# Mutating a nanobody against a bacterial DUF1653 domain-containing protein

Target sequence: MREVKPNTTWRHFKGATAHVITVAKHSETGEELVIYECTNSENTNHKNGIYARPLDMFLSEVDHDKYPDVKQKYRFELQEIKSVVKK

Starting nanobody, numbered sequentially rather than by an antibody scheme: QVQLQESGGGLVQAGGSLRLSCAGSGRTSIINKRAWFRQAPGKEREFVSSIGVYSGSTVYRDSVKGRFTIARDNAANAVYLQMNSLKPEDTAVYYCAAFNYEDGSEYWGQGTQVTVSS

All structures and changes in binding described here are computed predictions, not measurements.

## 1. Arg27Lys/Ser105Lys

Arg27Lys/Ser105Lys is expected to help, and becomes the incumbent. In CDR1, lysine keeps the salt bridges that arginine made with target Asp63 and Asp65, though it no longer rests against Asp65. Position 105, in CDR3, has no lasting contact with the target before or after. The contacts do not explain the gain, and neither mutation can be credited alone.

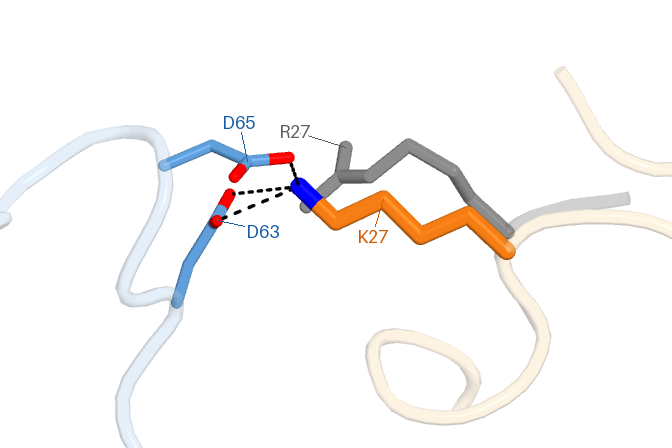
Arg27Lys beside target Asp63 and Asp65, with the old side chain in gray, the new one in orange and target residues in blue. Each close-up shows one of several predicted models, with close polar atoms joined by dashes; the text goes by what most predictions agree on, which may be fewer bonds.

## 2. Asn32His/Ser55Met

Asn32His/Ser55Met is expected to hurt badly. In the incumbent, Asn32 of CDR1 hydrogen-bonds to the backbone of target Asp56. Ser55 of CDR2 bonds to that aspartate through both backbone and side chain, and lies against target Leu55. The variant cannot be placed reliably, perhaps because larger side chains disrupt this polar network.

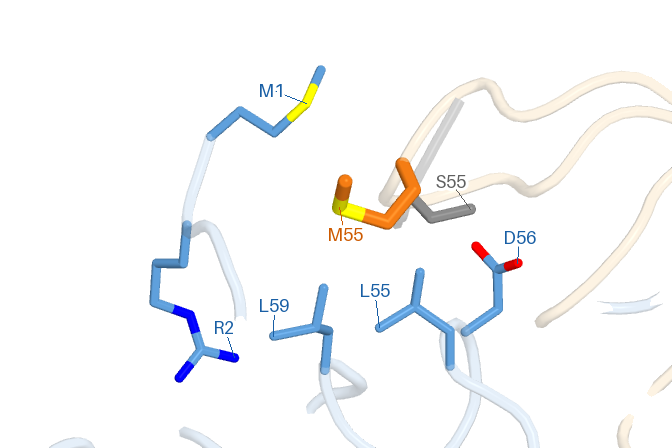
Ser55Met near target Leu55, Asp56 and Leu59.

## 3. Tyr54Thr

Tyr54Thr is expected to hurt greatly on its own. The CDR2 tyrosine lies across target Leu59, Ser60 and Glu61 while its backbone bonds to Asp56. With threonine, no dependable binding geometry emerges. A short, branched side chain probably cannot cover the surface that the ring does.

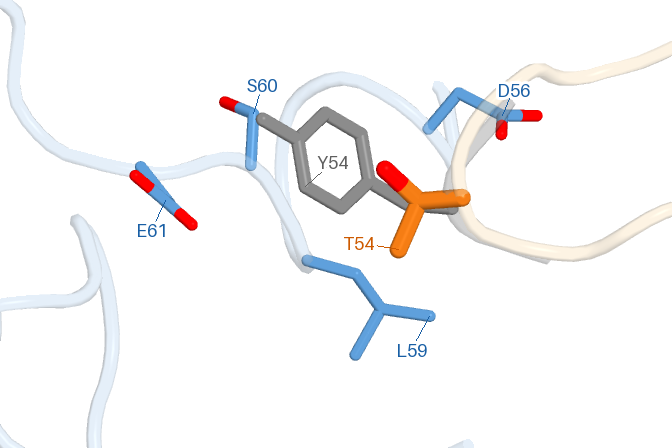
Tyr54Thr with target Asp56, Leu59, Ser60 and Glu61.

## 4. Tyr54Lys/Tyr101Asn

With Tyr54Lys/Tyr101Asn, binding is again expected to suffer heavily. Besides the ring at 54, the nanobody loses CDR3 Tyr101, which hydrogen-bonds to target Glu31 and nestles against Glu31, Pro54 and Met57. Neither replacement offers a broad, flat face, and the complex is too uncertain to show which loss matters more.

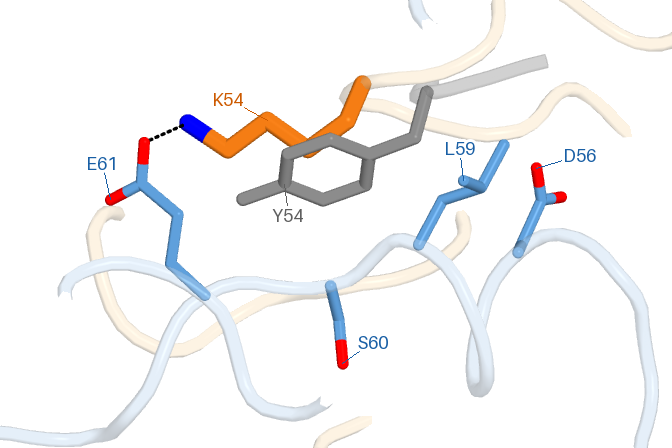
Tyr54Lys with target Asp56, Leu59, Ser60 and Glu61.

## 5. Tyr54Trp

Tyr54Trp is expected to help, and joins the incumbent. Tryptophan preserves the backbone bond to target Asp56 and the contacts with Leu59, Ser60 and Glu61, and now leans on Asp56 too. The larger ring system plausibly covers more of the same patch without disturbing the loop.

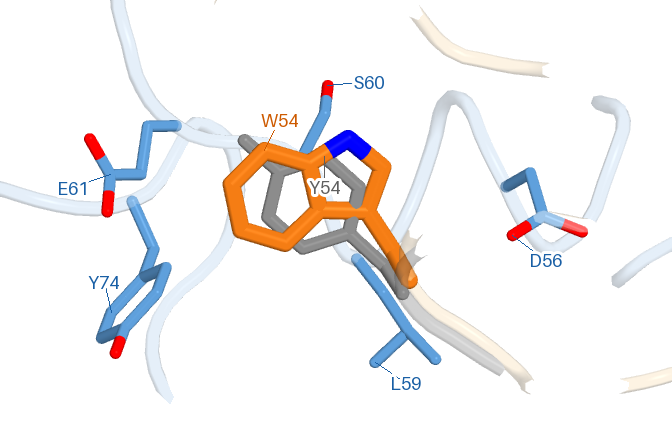
Tyr54Trp among target Asp56, Leu59, Ser60, Glu61 and Tyr74.

## 6. Asn32Trp/Trp54Met

The pair Asn32Trp/Trp54Met is expected to hurt considerably. Trp32 touches target Pro54, Asp56 and Met57 but gives up the asparagine's hydrogen bond. Met54 still meets target Asp56 and Leu59, but not Ser60 or Glu61.

The effects spread. The nanobody's Tyr101 leaves target Glu31 and touches Arg75, its Glu102 comes against target Asp63, and its Ser55 loses target Leu55. The new contacts seem a poor trade for the old ones.

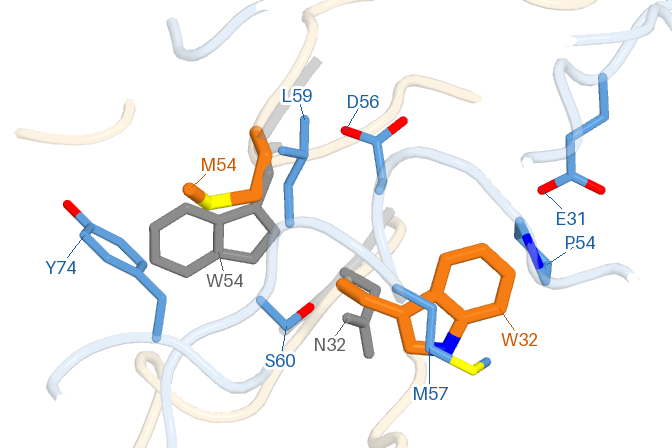
Trp54Met and Asn32Trp with target Pro54, Asp56, Met57, Leu59 and Ser60.

## 7. Trp54Arg

Trp54Arg is expected to hurt severely. Arginine might seem a match for target Asp56 and Glu61, yet the variant has no trustworthy bound arrangement. Taken with the earlier substitutions here, this suggests that the patch around target Leu59 rewards an aromatic surface more than a complementary charge.

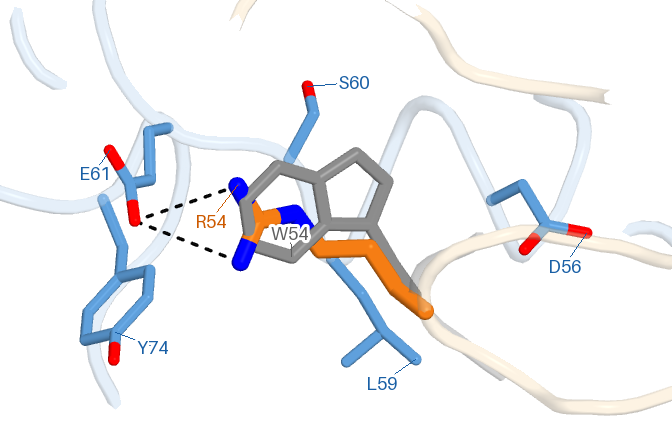
Trp54Arg among target Asp56, Leu59, Ser60 and Glu61.

## 8. Tyr101Arg

Tyr101Arg is also expected to do serious harm, and its placement on the target is unresolved. Arginine could in principle pair with target Glu31, but tyrosine combines a hydrogen bond to that residue with a ring against nonpolar Pro54 and Met57. A flexible cation probably cannot do both jobs.

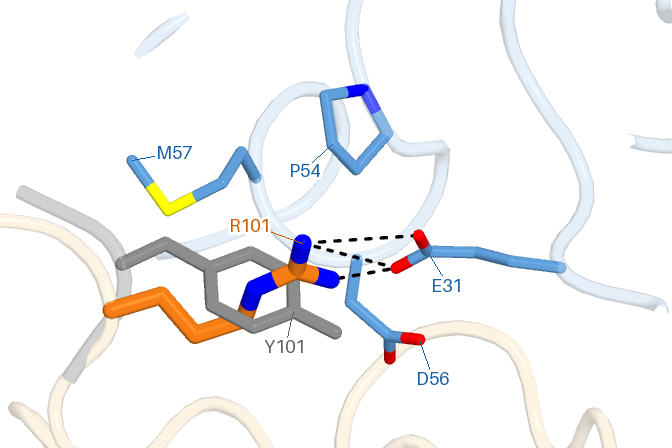
Tyr101Arg with target Glu31, Pro54, Asp56 and Met57.

## 9. Ile30Val/Ser55Lys

For Ile30Val/Ser55Lys, the expected harm is large, and no credible complex results. Ile30 in CDR1 only grazes target Asp63, so trimming it looks mild. Replacing the serine hydroxyl at target Asp56 with a long lysine is the likelier cause, although the pairing leaves that unproven.

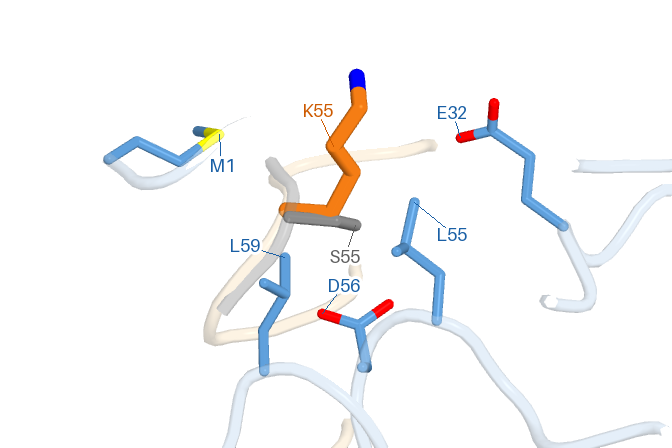
Ser55Lys near target Glu32, Leu55, Asp56 and Leu59.

## 10. Lys27Ser/Ser55Phe

Lys27Ser/Ser55Phe is expected to hurt a great deal. Serine at 27 lacks the charge for salt bridges with target Asp63 and Asp65, while phenylalanine at 55 brings bulk and no hydroxyl for target Asp56. Either change could account for the lack of a well-defined binding mode.

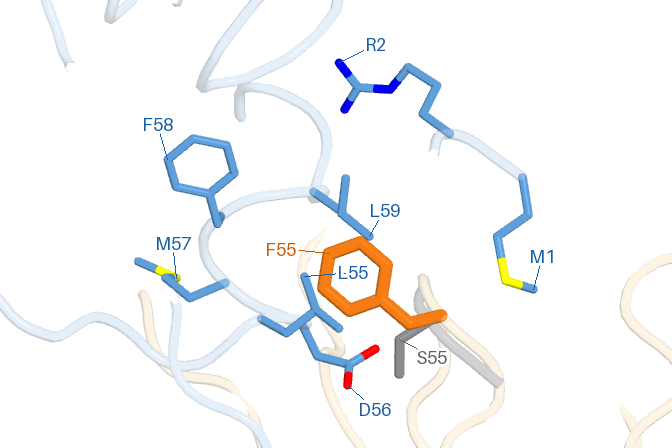
Ser55Phe, overlaid on the incumbent's pose, near target Leu55, Asp56 and Leu59.

## 11. Ile30Tyr/Ser55Asp

Binding is expected to be hurt sharply by Ile30Tyr/Ser55Asp. Aspartate is fairly compact, but it would put a negative charge where serine bonds to the negative Asp56 of the target. Tyrosine at 30 might also crowd the target loop around Asp63. Both are inferences, since the variant's position remains uncertain.

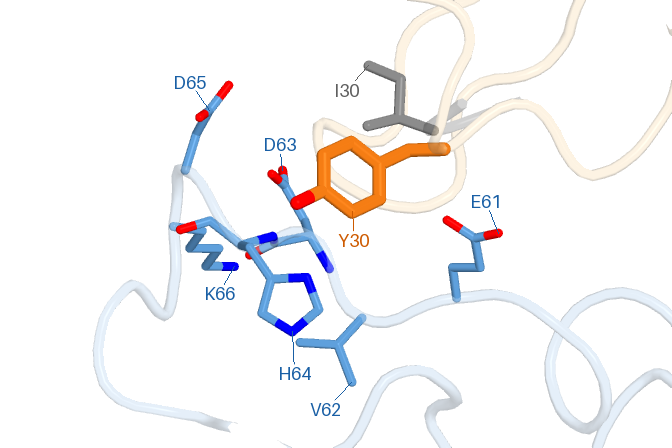
Ile30Tyr, overlaid on the incumbent's pose, beside the target loop from Glu61 to Lys66.

## 12. Gly52Tyr/Val59Phe

Gly52Tyr/Val59Phe is expected to hurt substantially. In the incumbent's CDR2, Gly52 just brushes target Asp56 and Val59 sits against target Gly30. The variant finds no convincing fit, which may mean that one or both sites lack room for a ring.

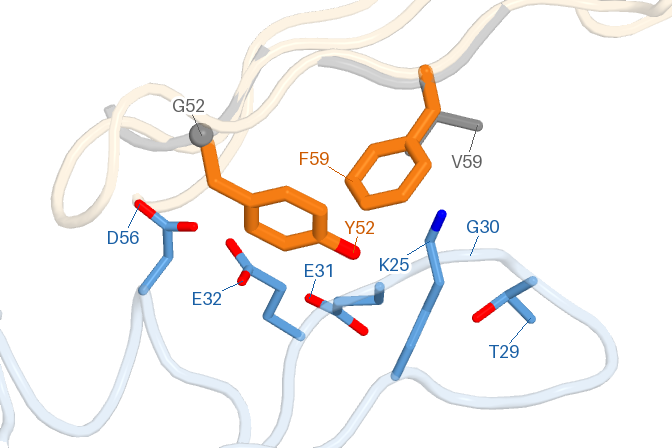
Gly52Tyr and Val59Phe, overlaid on the incumbent's pose, with target Gly30, Glu31, Glu32 and Asp56.

## 13. Lys27Asn/Ser55Tyr

Lys27Asn/Ser55Tyr is expected to hurt markedly, with no reliable model of the complex. Asparagine removes the charge facing target Asp63 and Asp65. Tyrosine does have a hydroxyl, but carries it much farther from the backbone than serine, probably too far to reproduce the bond to target Asp56.

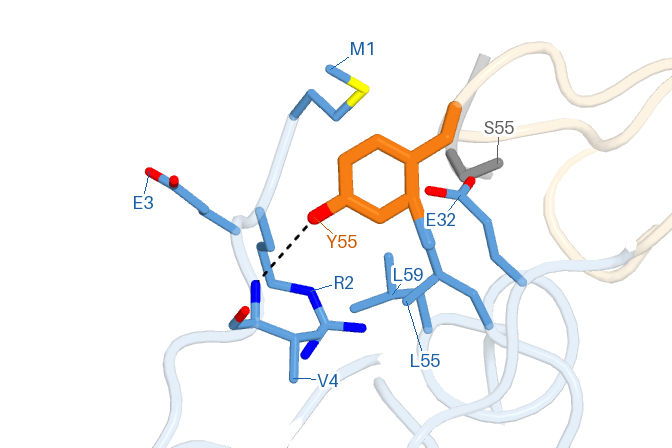
Ser55Tyr near target Met1, Glu32, Leu55 and Leu59.

## 14. Glu102Met

The single mutation Glu102Met is expected to hurt badly. This CDR3 glutamate forms salt bridges with target Lys66 and Arg75, hydrogen-bonds to Tyr67 and touches Met57, at the price of sitting near the like-charged Asp63. Methionine contacts target Met57 and Arg75 but makes none of the polar links, and the nanobody's Asn32 stops resting against target Asp56. Those links apparently outweigh any relief from repulsion.

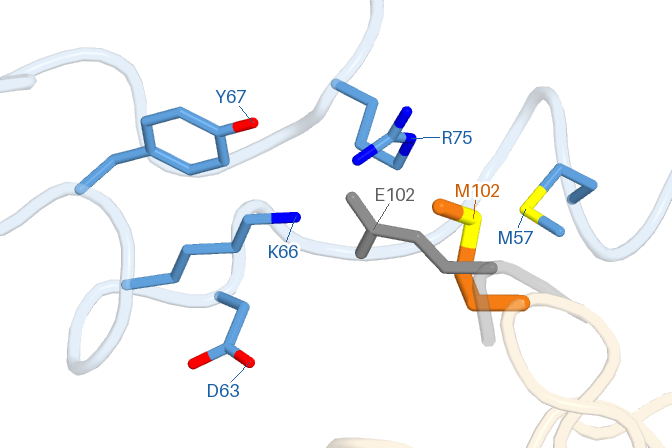
Glu102Met among target Met57, Asp63, Lys66, Tyr67 and Arg75.

## 15. Asn32Tyr/Val53Ser

Asn32Tyr/Val53Ser carries a large expected penalty. Ser53 in CDR2 retains the valine's backbone bond to target Asp56. Tyr32 lies against target Asp56 and Met57 without the asparagine's hydrogen bond. Meanwhile, the nanobody's Tyr101 trades target Glu31 and Pro54 for Arg75, and its Glu102 moves against target Lys66. The echo of variant 6 suggests that a ring at 32 displaces Tyr101, though neither variant isolates it.

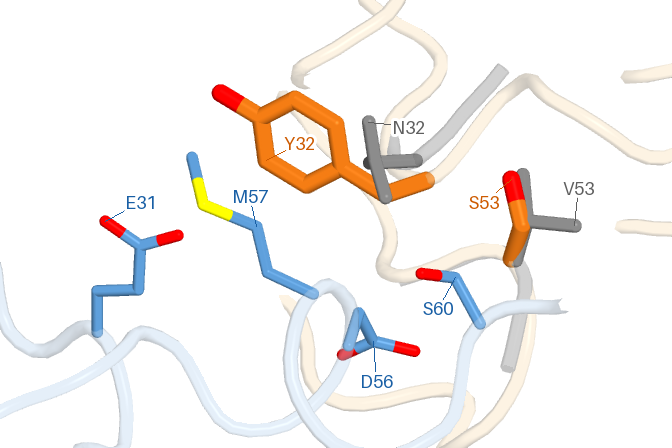
Asn32Tyr and Val53Ser with target Glu31, Asp56, Met57 and Ser60.

## 16. Lys27Tyr/Ser55Arg

Lys27Tyr/Ser55Arg is expected to hurt heavily, and the nanobody's orientation becomes unclear. Tyrosine cannot replace the lysine's salt bridges to target Asp63 and Asp65. Arginine has the opposite charge to target Asp56, but may be too long for the place serine occupies.

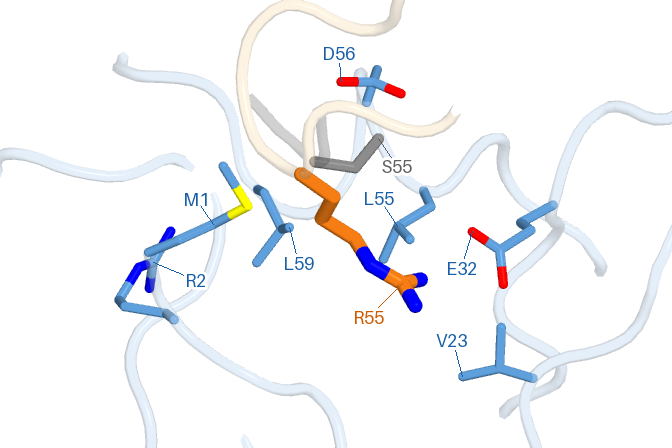
Ser55Arg, overlaid on the incumbent's pose, near target Glu32, Leu55, Asp56 and Leu59.

## 17. Ser57Gln/Val59Ile

Ser57Gln/Val59Ile is expected to help, and both CDR2 mutations pass into the incumbent. Ser57 made a hydrogen bond to target Glu32. The longer glutamine bonds to the backbone of target Gly30 and Glu32 and lies along Glu31 and Glu32. Position 59 shifts its contact from target Gly30 to Glu31. Modest extra reach seems to suit this strand, though the two contributions cannot be separated.

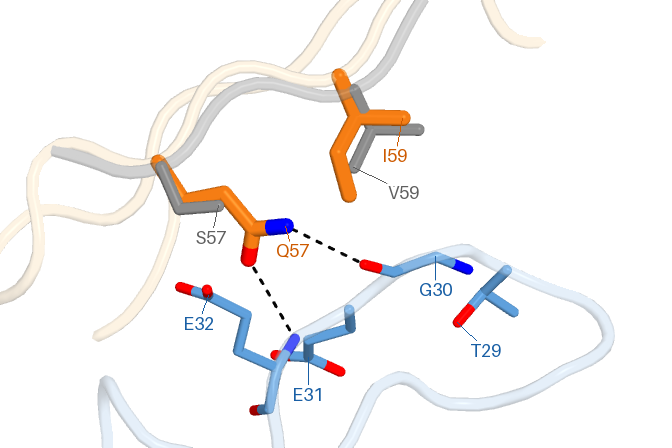
Ser57Gln and Val59Ile along target Thr29, Gly30, Glu31 and Glu32.

## 18. Lys27His/Ser55His

Lys27His/Ser55His is expected to hurt greatly. His27 still touches target Asp65 but forms no salt bridge with it or Asp63. His55 keeps the backbone bond to target Asp56 and the Leu55 contact, adding a contact with Leu59 and a bond to Glu32, but loses the side-chain bond to Asp56. The additions apparently fail to compensate for what the two positions surrender.

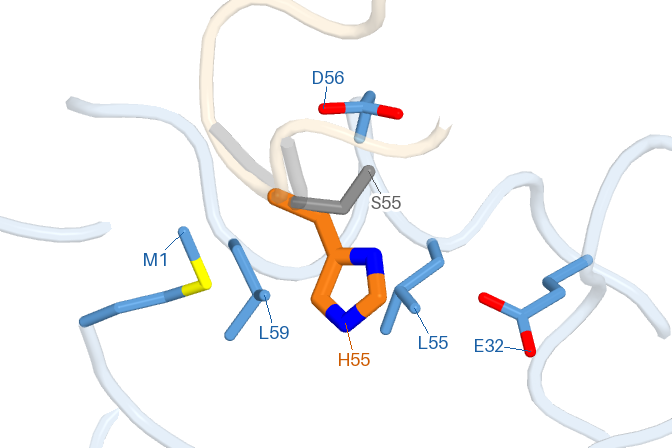
Ser55His with target Glu32, Leu55, Asp56 and Leu59.

## 19. Asn32Lys

Asn32Lys is expected to hurt, though less drastically. Lysine stretches along target Asp56, Met57 and Ser60, losing the bond to the Asp56 backbone without gaining a salt bridge. In CDR3, Tyr101 no longer rests against target Glu31, and Glu102 loses its bond to target Tyr67. A short amide seems to suit both this site and the neighboring loop better.

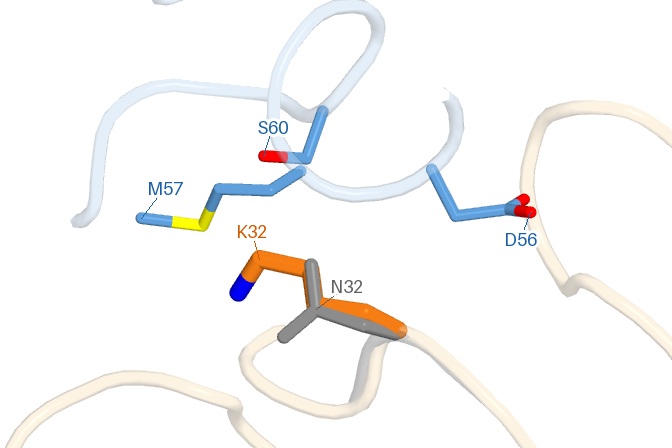
Asn32Lys beside target Asp56, Met57 and Ser60.

## The final design and what the target favors

The best design overall is variant 17, which carries Arg27Lys/Tyr54Trp/Ser57Gln/Val59Ile/Ser105Lys. It is expected to bind far better than the starting nanobody, and its interface is modelled with confidence.

Final sequence: QVQLQESGGGLVQAGGSLRLSCAGSGKTSIINKRAWFRQAPGKEREFVSSIGVWSGQTIYRDSVKGRFTIARDNAANAVYLQMNSLKPEDTAVYYCAAFNYEDGKEYWGQGTQVTVSS

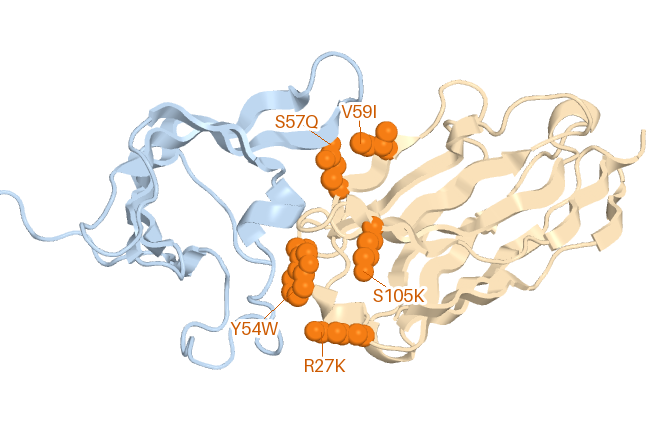
The final complex, with the target in pale blue, the nanobody in pale orange and the side chains that differ from the start as orange spheres.

The predictions favor an interface centered on target Asp56, held by the nanobody's backbone at 53 to 55 and by the small polar side chains of Asn32 and Ser55. Every replacement of those two residues fares worse, although Ser55 is only ever changed alongside another position.

Around that center, the models prefer aromatic rings: tryptophan at 54 over target Leu59, Ser60 and Glu61, and tyrosine at 101 against target Glu31, Pro54 and Met57. Charge is favored where it forms salt bridges, with Glu102 facing target Lys66 and Arg75 and, on less direct evidence, a cation at 27 facing target Asp63 and Asp65. Along the target strand from Gly30 to Glu32, glutamine at 57 and isoleucine at 59 are favored together.

The predictions argue against giving up either ring, neutralizing 27 or 102, or adding bulk at 32 or 55, and more tentatively against rings at 52 and 59. A nearby acidic residue on the target is not enough reason to add lysine or arginine, since shape and existing hydrogen bonds appear to count for more.